The target is the CBM20 domain of chloroplastic phosphoglucan, water dikinase from Arabidopsis thaliana.

Target sequence: KKDGSGTKVRLNVRLDHQVNFGDHVAMFGSAKEIGSWKKKSPLNWSENGWVCELELDGGQVLEYKFVIVKNDGSLSWESGDNRVLKVPNSGNFSVVCHWDA

Starting nanobody, numbered sequentially: QVQLVESGGGLVQPGGSLRLSCVASGFTEDDLTYTLMGWFRQAPGKEREGLSLIYSRNSPYTSYSDSVKGRFTISRDNAKNTVYLQMNSLKPEDTAVYYCVATYLGGLEVKLYWGQGTQVTVSS

The predicted pose of the binder on its target:
Amino acid sequence: KKDGSGTKVRLNVRLDHQVNFGDHVAMFGSAKEIGSWKKKSPLNWSENGWVCELELDGGQVLEYKFVIVKNDGSLSWESGDNRVLKVPNSGNFSVVCHWDA
Amino acid sequence: QVQLVESGGGLVQPGGSLRLSCVASGFTEDDLTYTLMGWFRQAPGKEREGLSLIYSRNSPYTSYSDSVKGRFTISRDNAKNTVYLQMNSLKPEDTAVYYCVATYLGGLEVKLYWGQGTQVTVSS
Repeated sequence: KKDGSGTKVRLNVRLDHQVNFGDHVAMFGSAKEIGSWKKKSPLNWSENGWVCELELDGGQVLEYKFVIVKNDGSLSWESGDNRVLKVPNSGNFSVVCHWDA
Repeated sequence: QVQLVESGGGLVQPGGSLRLSCVASGFTEDDLTYTLMGWFRQAPGKEREGLSLIYSRNSPYTSYSDSVKGRFTISRDNAKNTVYLQMNSLKPEDTAVYYCVATYLGGLEVKLYWGQGTQVTVSS
């Protein structure tokens, strides 16, 4: 019997970080919605920082990291271990991230 | 092979308008999901300056540098694989070569593609 763990969850990701205009930020991680560690998923620059909205299976563990893609093609990865988020079983959630924190 | 071709530049008086086009070819549909496109410019003796970005082909998000916000509008026509830059209220300091750029994130390495550039001159 299925409970609420298979429900889609809306996750709003915001990275509060500024880069030189022309560079951009991408998200790299475990969820299929962001490329399953195979592709980098671009974020959108907004007045509130770098954002994306994900629709994820509830209850999963999301492992991810941010990278700055510079306008010459080089990459600047945030330092430290990958971020880990236990996605709630249902609902609409936000996470606010800071570079290297 | 991927190519970006700009057009629409020229000479215009201060206060005038121009619309630049960038036709992209050689991308697959899957490539465009992982591709950001944008406009940069470079004036003589100055560093290259980012102006506007438009995100994945289905995304409504756009961004603008402070120097052009409110005056320039980026848009796209996915059926034609074309990105536009509508430039209004042009000023002499907008004089530069304008470049279309595409950034592909769907593979192991990031790939950058630049157009040849189109000259915009704002002068009375």

All structures and binding outcomes here are computed predictions, not measurements.

Tyr55→Gly + Pro60→Asp + Thr103→Arg in the binder is a probable large improvement on the starting design. In CDR3, Thr103 only packs against target His24, whereas the longer arginine also reaches Val69 and hydrogen-bonds to His24, Asn71 and the Gly22 backbone. In CDR2, Asp60 gains a backbone hydrogen bond to target Asn44. Gly55 gives up the tyrosine's contacts with target Asn44 and Trp50, but binder Tyr61 moves onto Trp45 and Trp50, perhaps using the vacated space. The credit can't be divided, and all three substitutions enter the baseline.

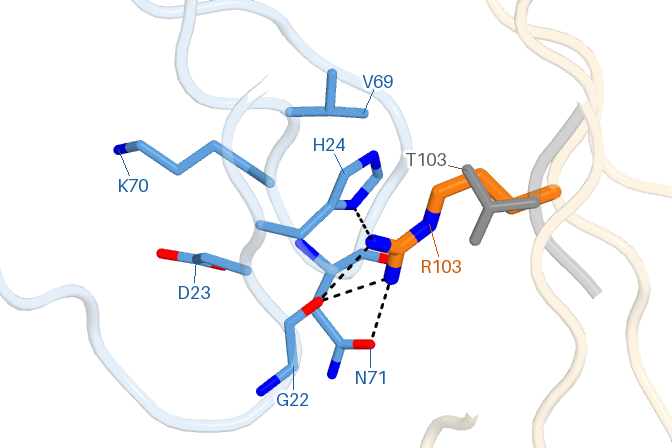
Thr103→Arg near target Gly22, His24, Val69 and Asn71, with the old side chain gray, the new one orange and target residues blue. These views use one predicted model apiece and draw its polar contacts as dashes; the text counts only contacts that most of the models share.

Arg103→Thr + Val110→Asn in CDR3 is predicted to favor binding. The arginine's hydrogen bonds disappear, and Thr103 only grazes the target. Asn110 trades packing on target Val69 and Gly73 for hydrogen bonds to Lys40 and the Gly73 backbone, while binder Phe40, Leu53 and Ser56 pick up contacts. The arginine's network evidently isn't essential, and this mutant becomes the baseline.

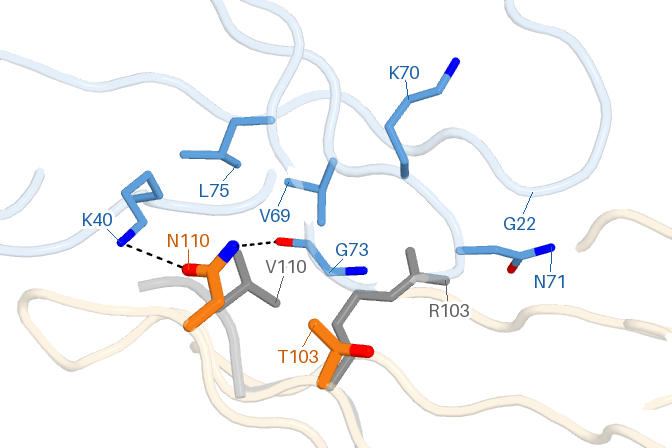
Arg103→Thr + Val110→Asn, with target Gly22, Lys40, Val69, Asn71 and Gly73.

For Gly55→His + Tyr61→Met in CDR2, predicted affinity is sharply down. Baseline Tyr61 lies against target His24, Trp45 and Trp50, but the mutant can't be placed reliably, so there are no new contacts to read. Methionine may be a poor replacement for a ring among aromatic neighbors, or histidine may crowd the space glycine leaves. Neither is kept.

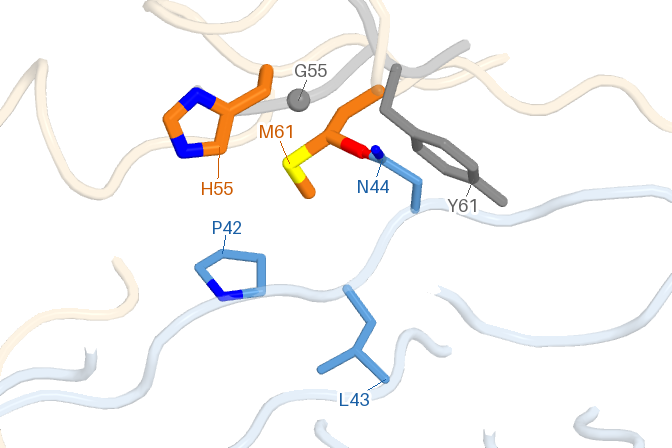
Gly55→His + Tyr61→Met near target Pro42, Leu43 and Asn44, with the old binder laid onto the new pose.

Ser56→Pro + Asn110→Thr leaves modelled affinity badly compromised. Proline in CDR2 rests on target Pro42 just as serine does. Thr110 touches target Gly73 but makes neither of asparagine's hydrogen bonds. Binder Leu36 and Leu105 also come off target Pro42, and binder Leu53 leaves His24. The baseline stays.

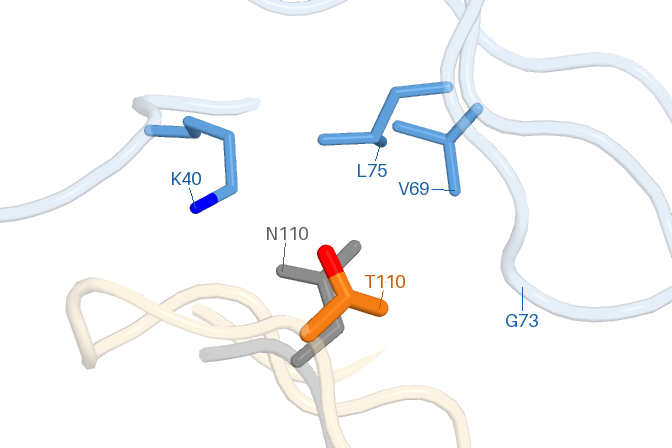
Asn110→Thr beside target Lys40, Val69, Gly73 and Leu75.

Ser56→Pro + Asn110→Val, compared with the baseline, gives slightly tighter predicted binding. Pro56 again sits on target Pro42, and valine replaces the hydrogen bonds with packing on target Gly73 and Leu75. This mutant differs from the previous one only at 110, so valine clearly beats the similarly shaped threonine. A plausible reading is that the site accepts either asparagine's hydrogen bonds or valine's nonpolar contact, and threonine supplies neither well. Both substitutions carry forward.

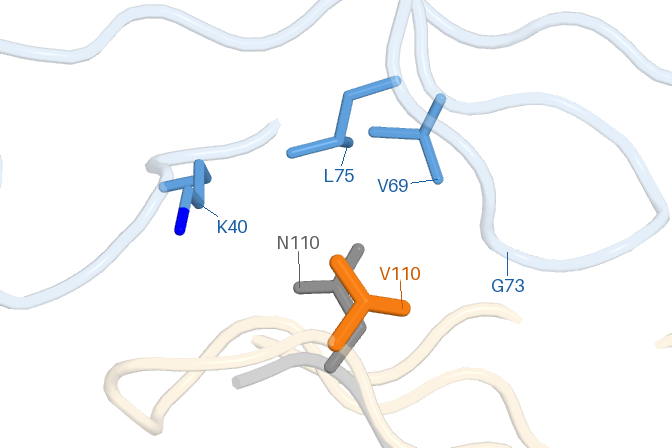
Asn110→Val beside target Lys40, Val69, Gly73 and Leu75.

Tyr34→Phe + Leu105→Val is a probable severe impairment. In the baseline, CDR1 Tyr34 lies along target Lys39, Lys40 and Ser41. CDR3 Leu105 pairs its backbone with that of target Lys40 and packs against Lys40, Pro42 and Val69. No trustworthy complex emerges for the mutant. The missing hydroxyl or the shorter, β-branched valine could be responsible, and both substitutions are dropped.

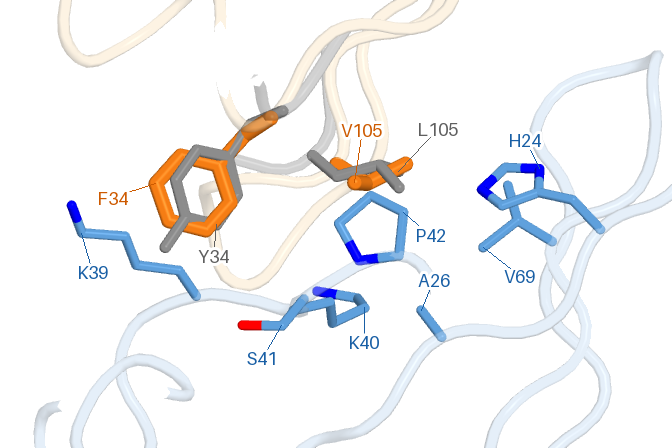
Tyr34→Phe + Leu105→Val, with target Lys39, Lys40, Ser41, Pro42 and Val69.

Thr33→Ser in CDR1 has an essentially neutral influence on computed binding. Either residue only brushes target Pro42, so the methyl group probably matters little. Elsewhere, binder Leu53 gains contact with target Gly22 and His24, while binder Asp30 loses its salt bridge to Lys39. Thr33 stays.

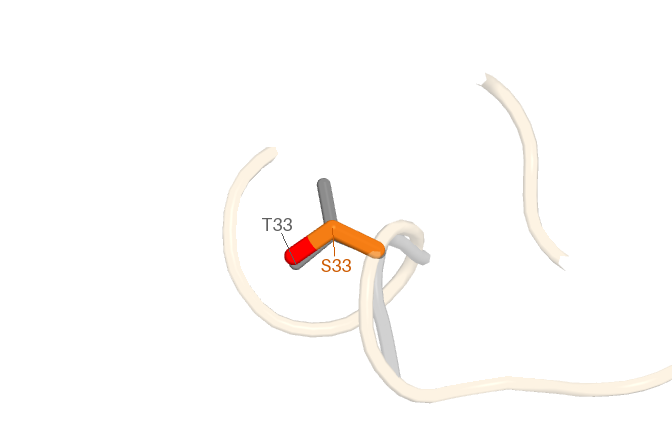
Thr33→Ser, with no target residue close enough to draw.

With Leu105→Trp + Leu108→Asp in CDR3, predicted affinity falls steeply. Baseline Leu108 leans on target Lys38 and makes a backbone hydrogen bond to Lys40, the residue that binder Leu105 also holds. The mutant has no dependable binding mode. Tryptophan may be too bulky for the space by target Pro42 and Val69, and any attraction between aspartate and the lysines fails to rescue the pair. Both leucines remain.

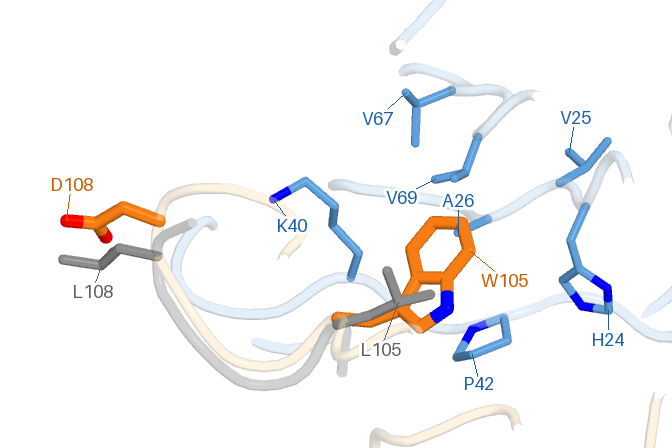
Leu105→Trp + Leu108→Asp, with target His24, Ala26, Lys40, Pro42 and Val69.

Leu53→His in CDR2 ranks as improved in predicted affinity. Leucine only skims the target from Phe21 to His24, whereas histidine packs on Phe21 and Gly22 and hydrogen-bonds to Asn71. A flat ring with polar nitrogens seems to suit a spot offering both an aromatic neighbor and an amide. Since it is the only substitution, His53 earns the credit, and it joins the baseline.

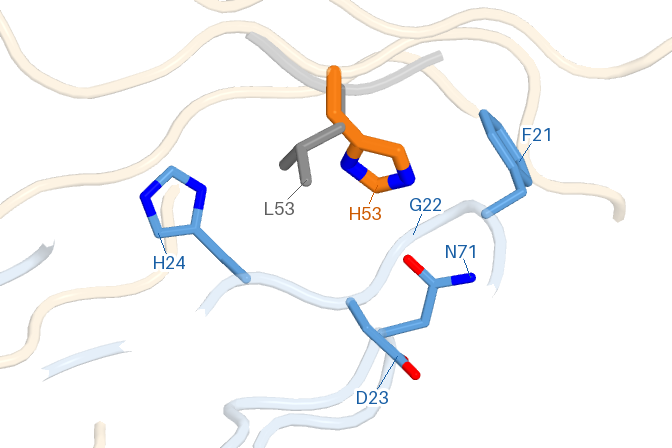
Leu53→His among target Phe21, Gly22, Asp23, His24 and Asn71.

Ser59→Asp in CDR2 produces modelled binding about equivalent to the baseline's. Serine's hydrogen bond to target Asn44 becomes a packing contact, which suggests that this particular bond is dispensable. Ser59 is retained.

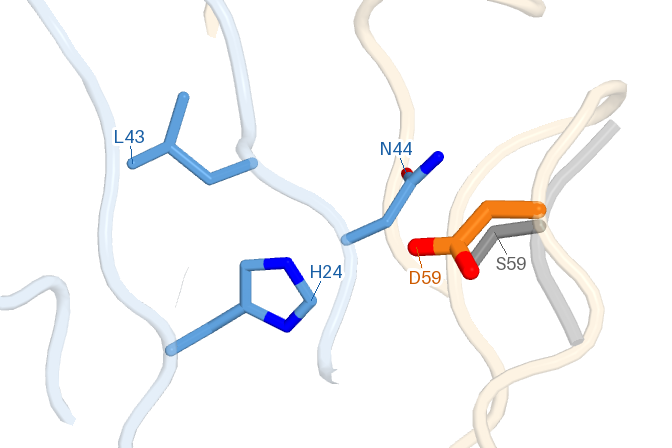
Ser59→Asp near target His24, Leu43 and Asn44.

Thr33→Glu + His53→Leu is a probable impairment. Glu33 hardly reaches target Pro42, much like threonine, while Leu53 surrenders the packing on target Phe21 and Gly22 and the bond to Asn71. Binder Leu36, Ser59 and Tyr61 lose contacts too. Undoing the histidine gain is the simplest explanation, though glutamate may contribute. The baseline is unchanged.

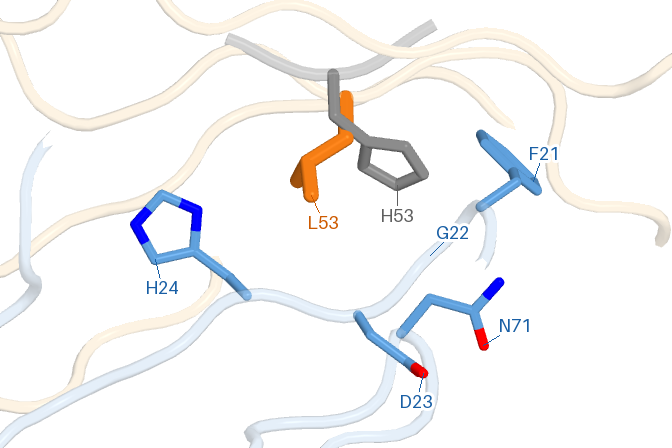
His53→Leu among target Phe21, Gly22, Asp23, His24 and Asn71.

Leu36→Asn + His53→Gln + Leu108→Arg is predicted to strongly disfavor binding. This alters all three CDRs: Leu36 normally covers target His24 and Pro42, His53 spans target Phe21 and Asn71, and Leu108 meets target Lys38. Putting a polar amide in place of Leu36 could be costly, but without a credible docked structure the contacts can't identify a cause. None is adopted.

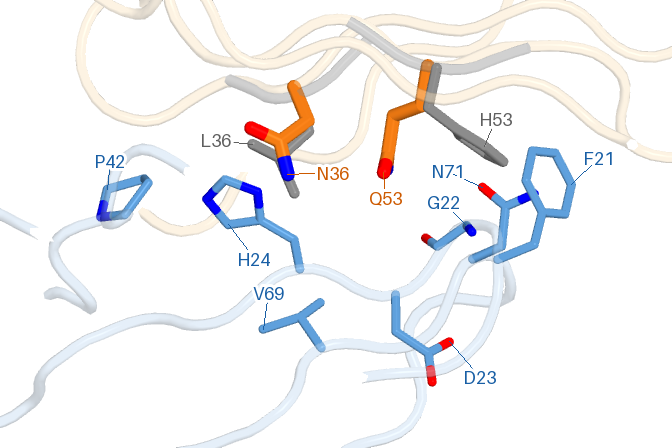
Leu36→Asn + His53→Gln, with target Phe21, His24, Pro42 and Asn71.

For Leu112→Asp in CDR3, computed affinity is far down. Leucine packs against target Asp72, while aspartate makes only glancing contact with Gly73. Repulsion between the two carboxylates is a likely reason. Binder Phe40 also loses target Asn71 and binder Leu108 loses its bond to Lys40, and new packing elsewhere doesn't compensate. Leu112 stays.

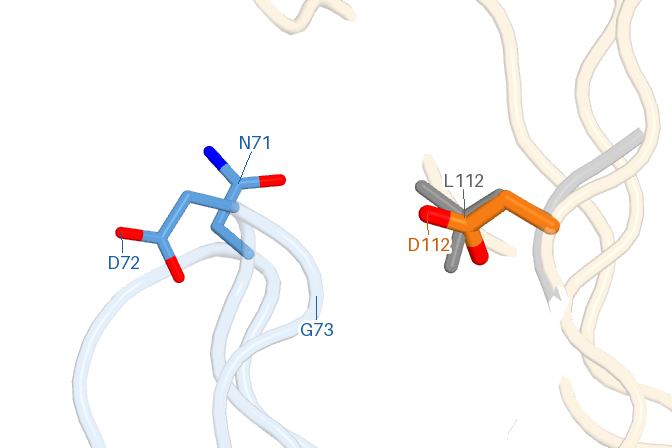
Leu112→Asp beside target Asn71, Asp72 and Gly73.

Gly107→Asp + Leu112→Tyr in CDR3 leaves expected affinity compromised. Asp107 remains at the fringe of target Lys38 and Lys40 and forms no salt bridge. Tyr112 exchanges the contact with target Asp72 for packing and a hydrogen bond at the Gly73 backbone. Other contacts appear, but binder Phe40, Leu105 and Val110 lose their packing on target Asn71, Pro42 and Gly73, respectively. Those losses may outweigh the added bonds, and the pair is set aside.

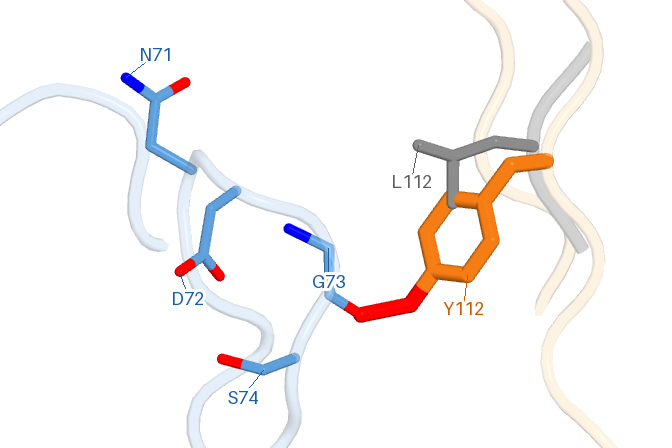
Leu112→Tyr beside target Asn71, Asp72, Gly73 and Ser74.

Tyr61→Thr + Val110→Leu gives much looser predicted binding than the baseline. Thr61 still touches target His24, Trp45 and Trp50 and even adds a hydrogen bond to the Trp45 backbone, while Leu110 keeps valine's partners. The local contacts therefore don't explain the drop. Threonine may cover the aromatic patch less fully, and binder His53 shifts from target Phe21, Gly22 and Asn71 onto His24, which could also matter. Neither substitution is kept.

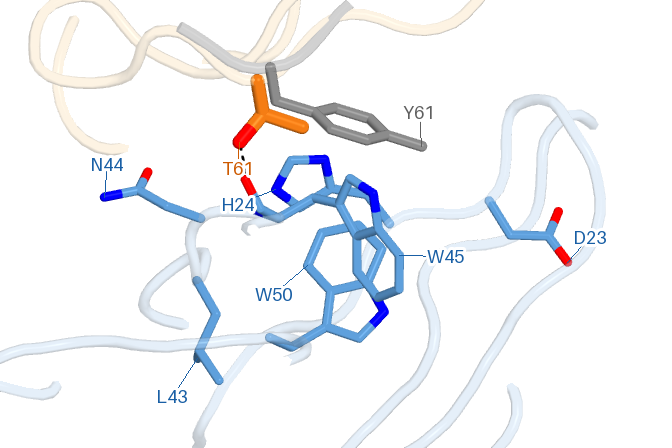
Tyr61→Thr near target His24, Asn44, Trp45 and Trp50.

Leu108→Arg on its own is a probable wash. Packing on target Lys38 goes, but the backbone hydrogen bond to Lys40 survives, so the main chain may matter more here than the side chain. This also points toward Asn36 or Gln53 as the trouble in the earlier mutant containing Arg108. The baseline keeps leucine.

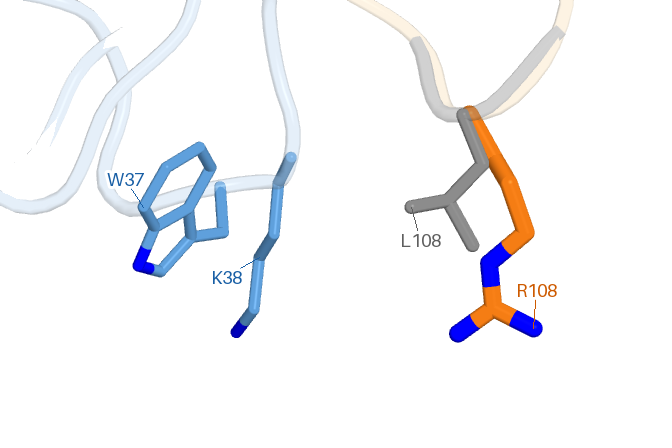
Leu108→Arg near target Trp37 and Lys38.

Thr33→Glu + Val110→Thr is expected to disfavor binding. Position 33 again stays peripheral. Thr110 holds target Gly73 but loses Leu75, and binder Leu108 loses its backbone bond to target Lys40. That agrees with the earlier comparison of threonine and valine, although Glu33 is never tested alone. Neither carries forward.

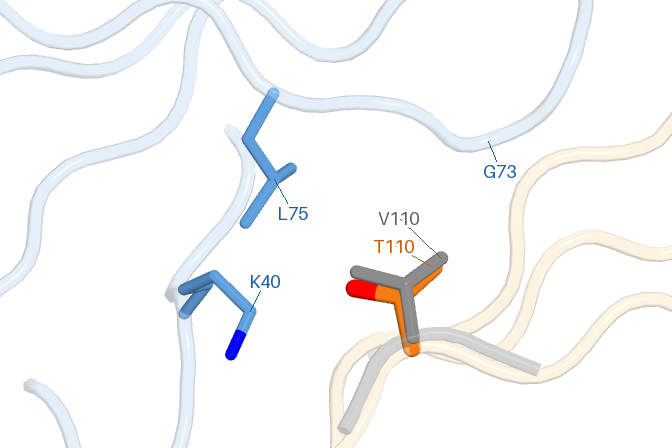
Val110→Thr beside target Lys40, Gly73 and Leu75.

The best design overall is the start with Leu53→His + Tyr55→Gly + Ser56→Pro + Pro60→Asp, all in CDR2. It has a confidently modelled interface and far better predicted binding than the start.

Final sequence: QVQLVESGGGLVQPGGSLRLSCVASGFTEDDLTYTLMGWFRQAPGKEREGLSHIGPRNSDYTSYSDSVKGRFTISRDNAKNTVYLQMNSLKPEDTAVYYCVATYLGGLEVKLYWGQGTQVTVSS

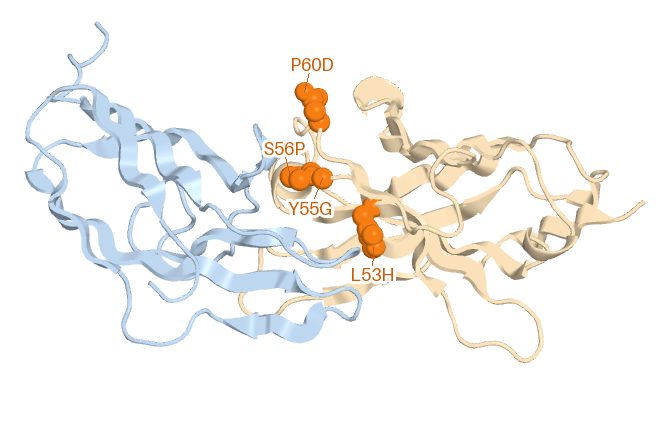
The final complex, with the target pale blue, the binder pale orange and side chains that differ from the start as orange spheres.

The predictions favor a binder that covers the target's Lys38 to Pro42 loop with nonpolar and aromatic side chains, supported by backbone hydrogen bonds. Binder Tyr34, Leu36, Pro56, Leu105 and Leu108 do that job, and Asp30 adds a salt bridge to target Lys39. In CDR2, they favor histidine at 53 to link target Phe21 and Asn71, and apparently tyrosine at 61, with glycine at 55, against target Trp45 and Trp50. Along target Asp72 to Leu75, they favor leucine at binder 112 and valine at 110, with asparagine a workable alternative at 110.

The clearest things to avoid in the binder are aspartate at 112 and threonine at 110. Mutants altering Tyr34, Leu36, Tyr61 or Leu105 all fare much worse in the predictions, though each carries other substitutions too. Serine at 33, aspartate at 59 and arginine at 108 are each tolerated, with no predicted gain.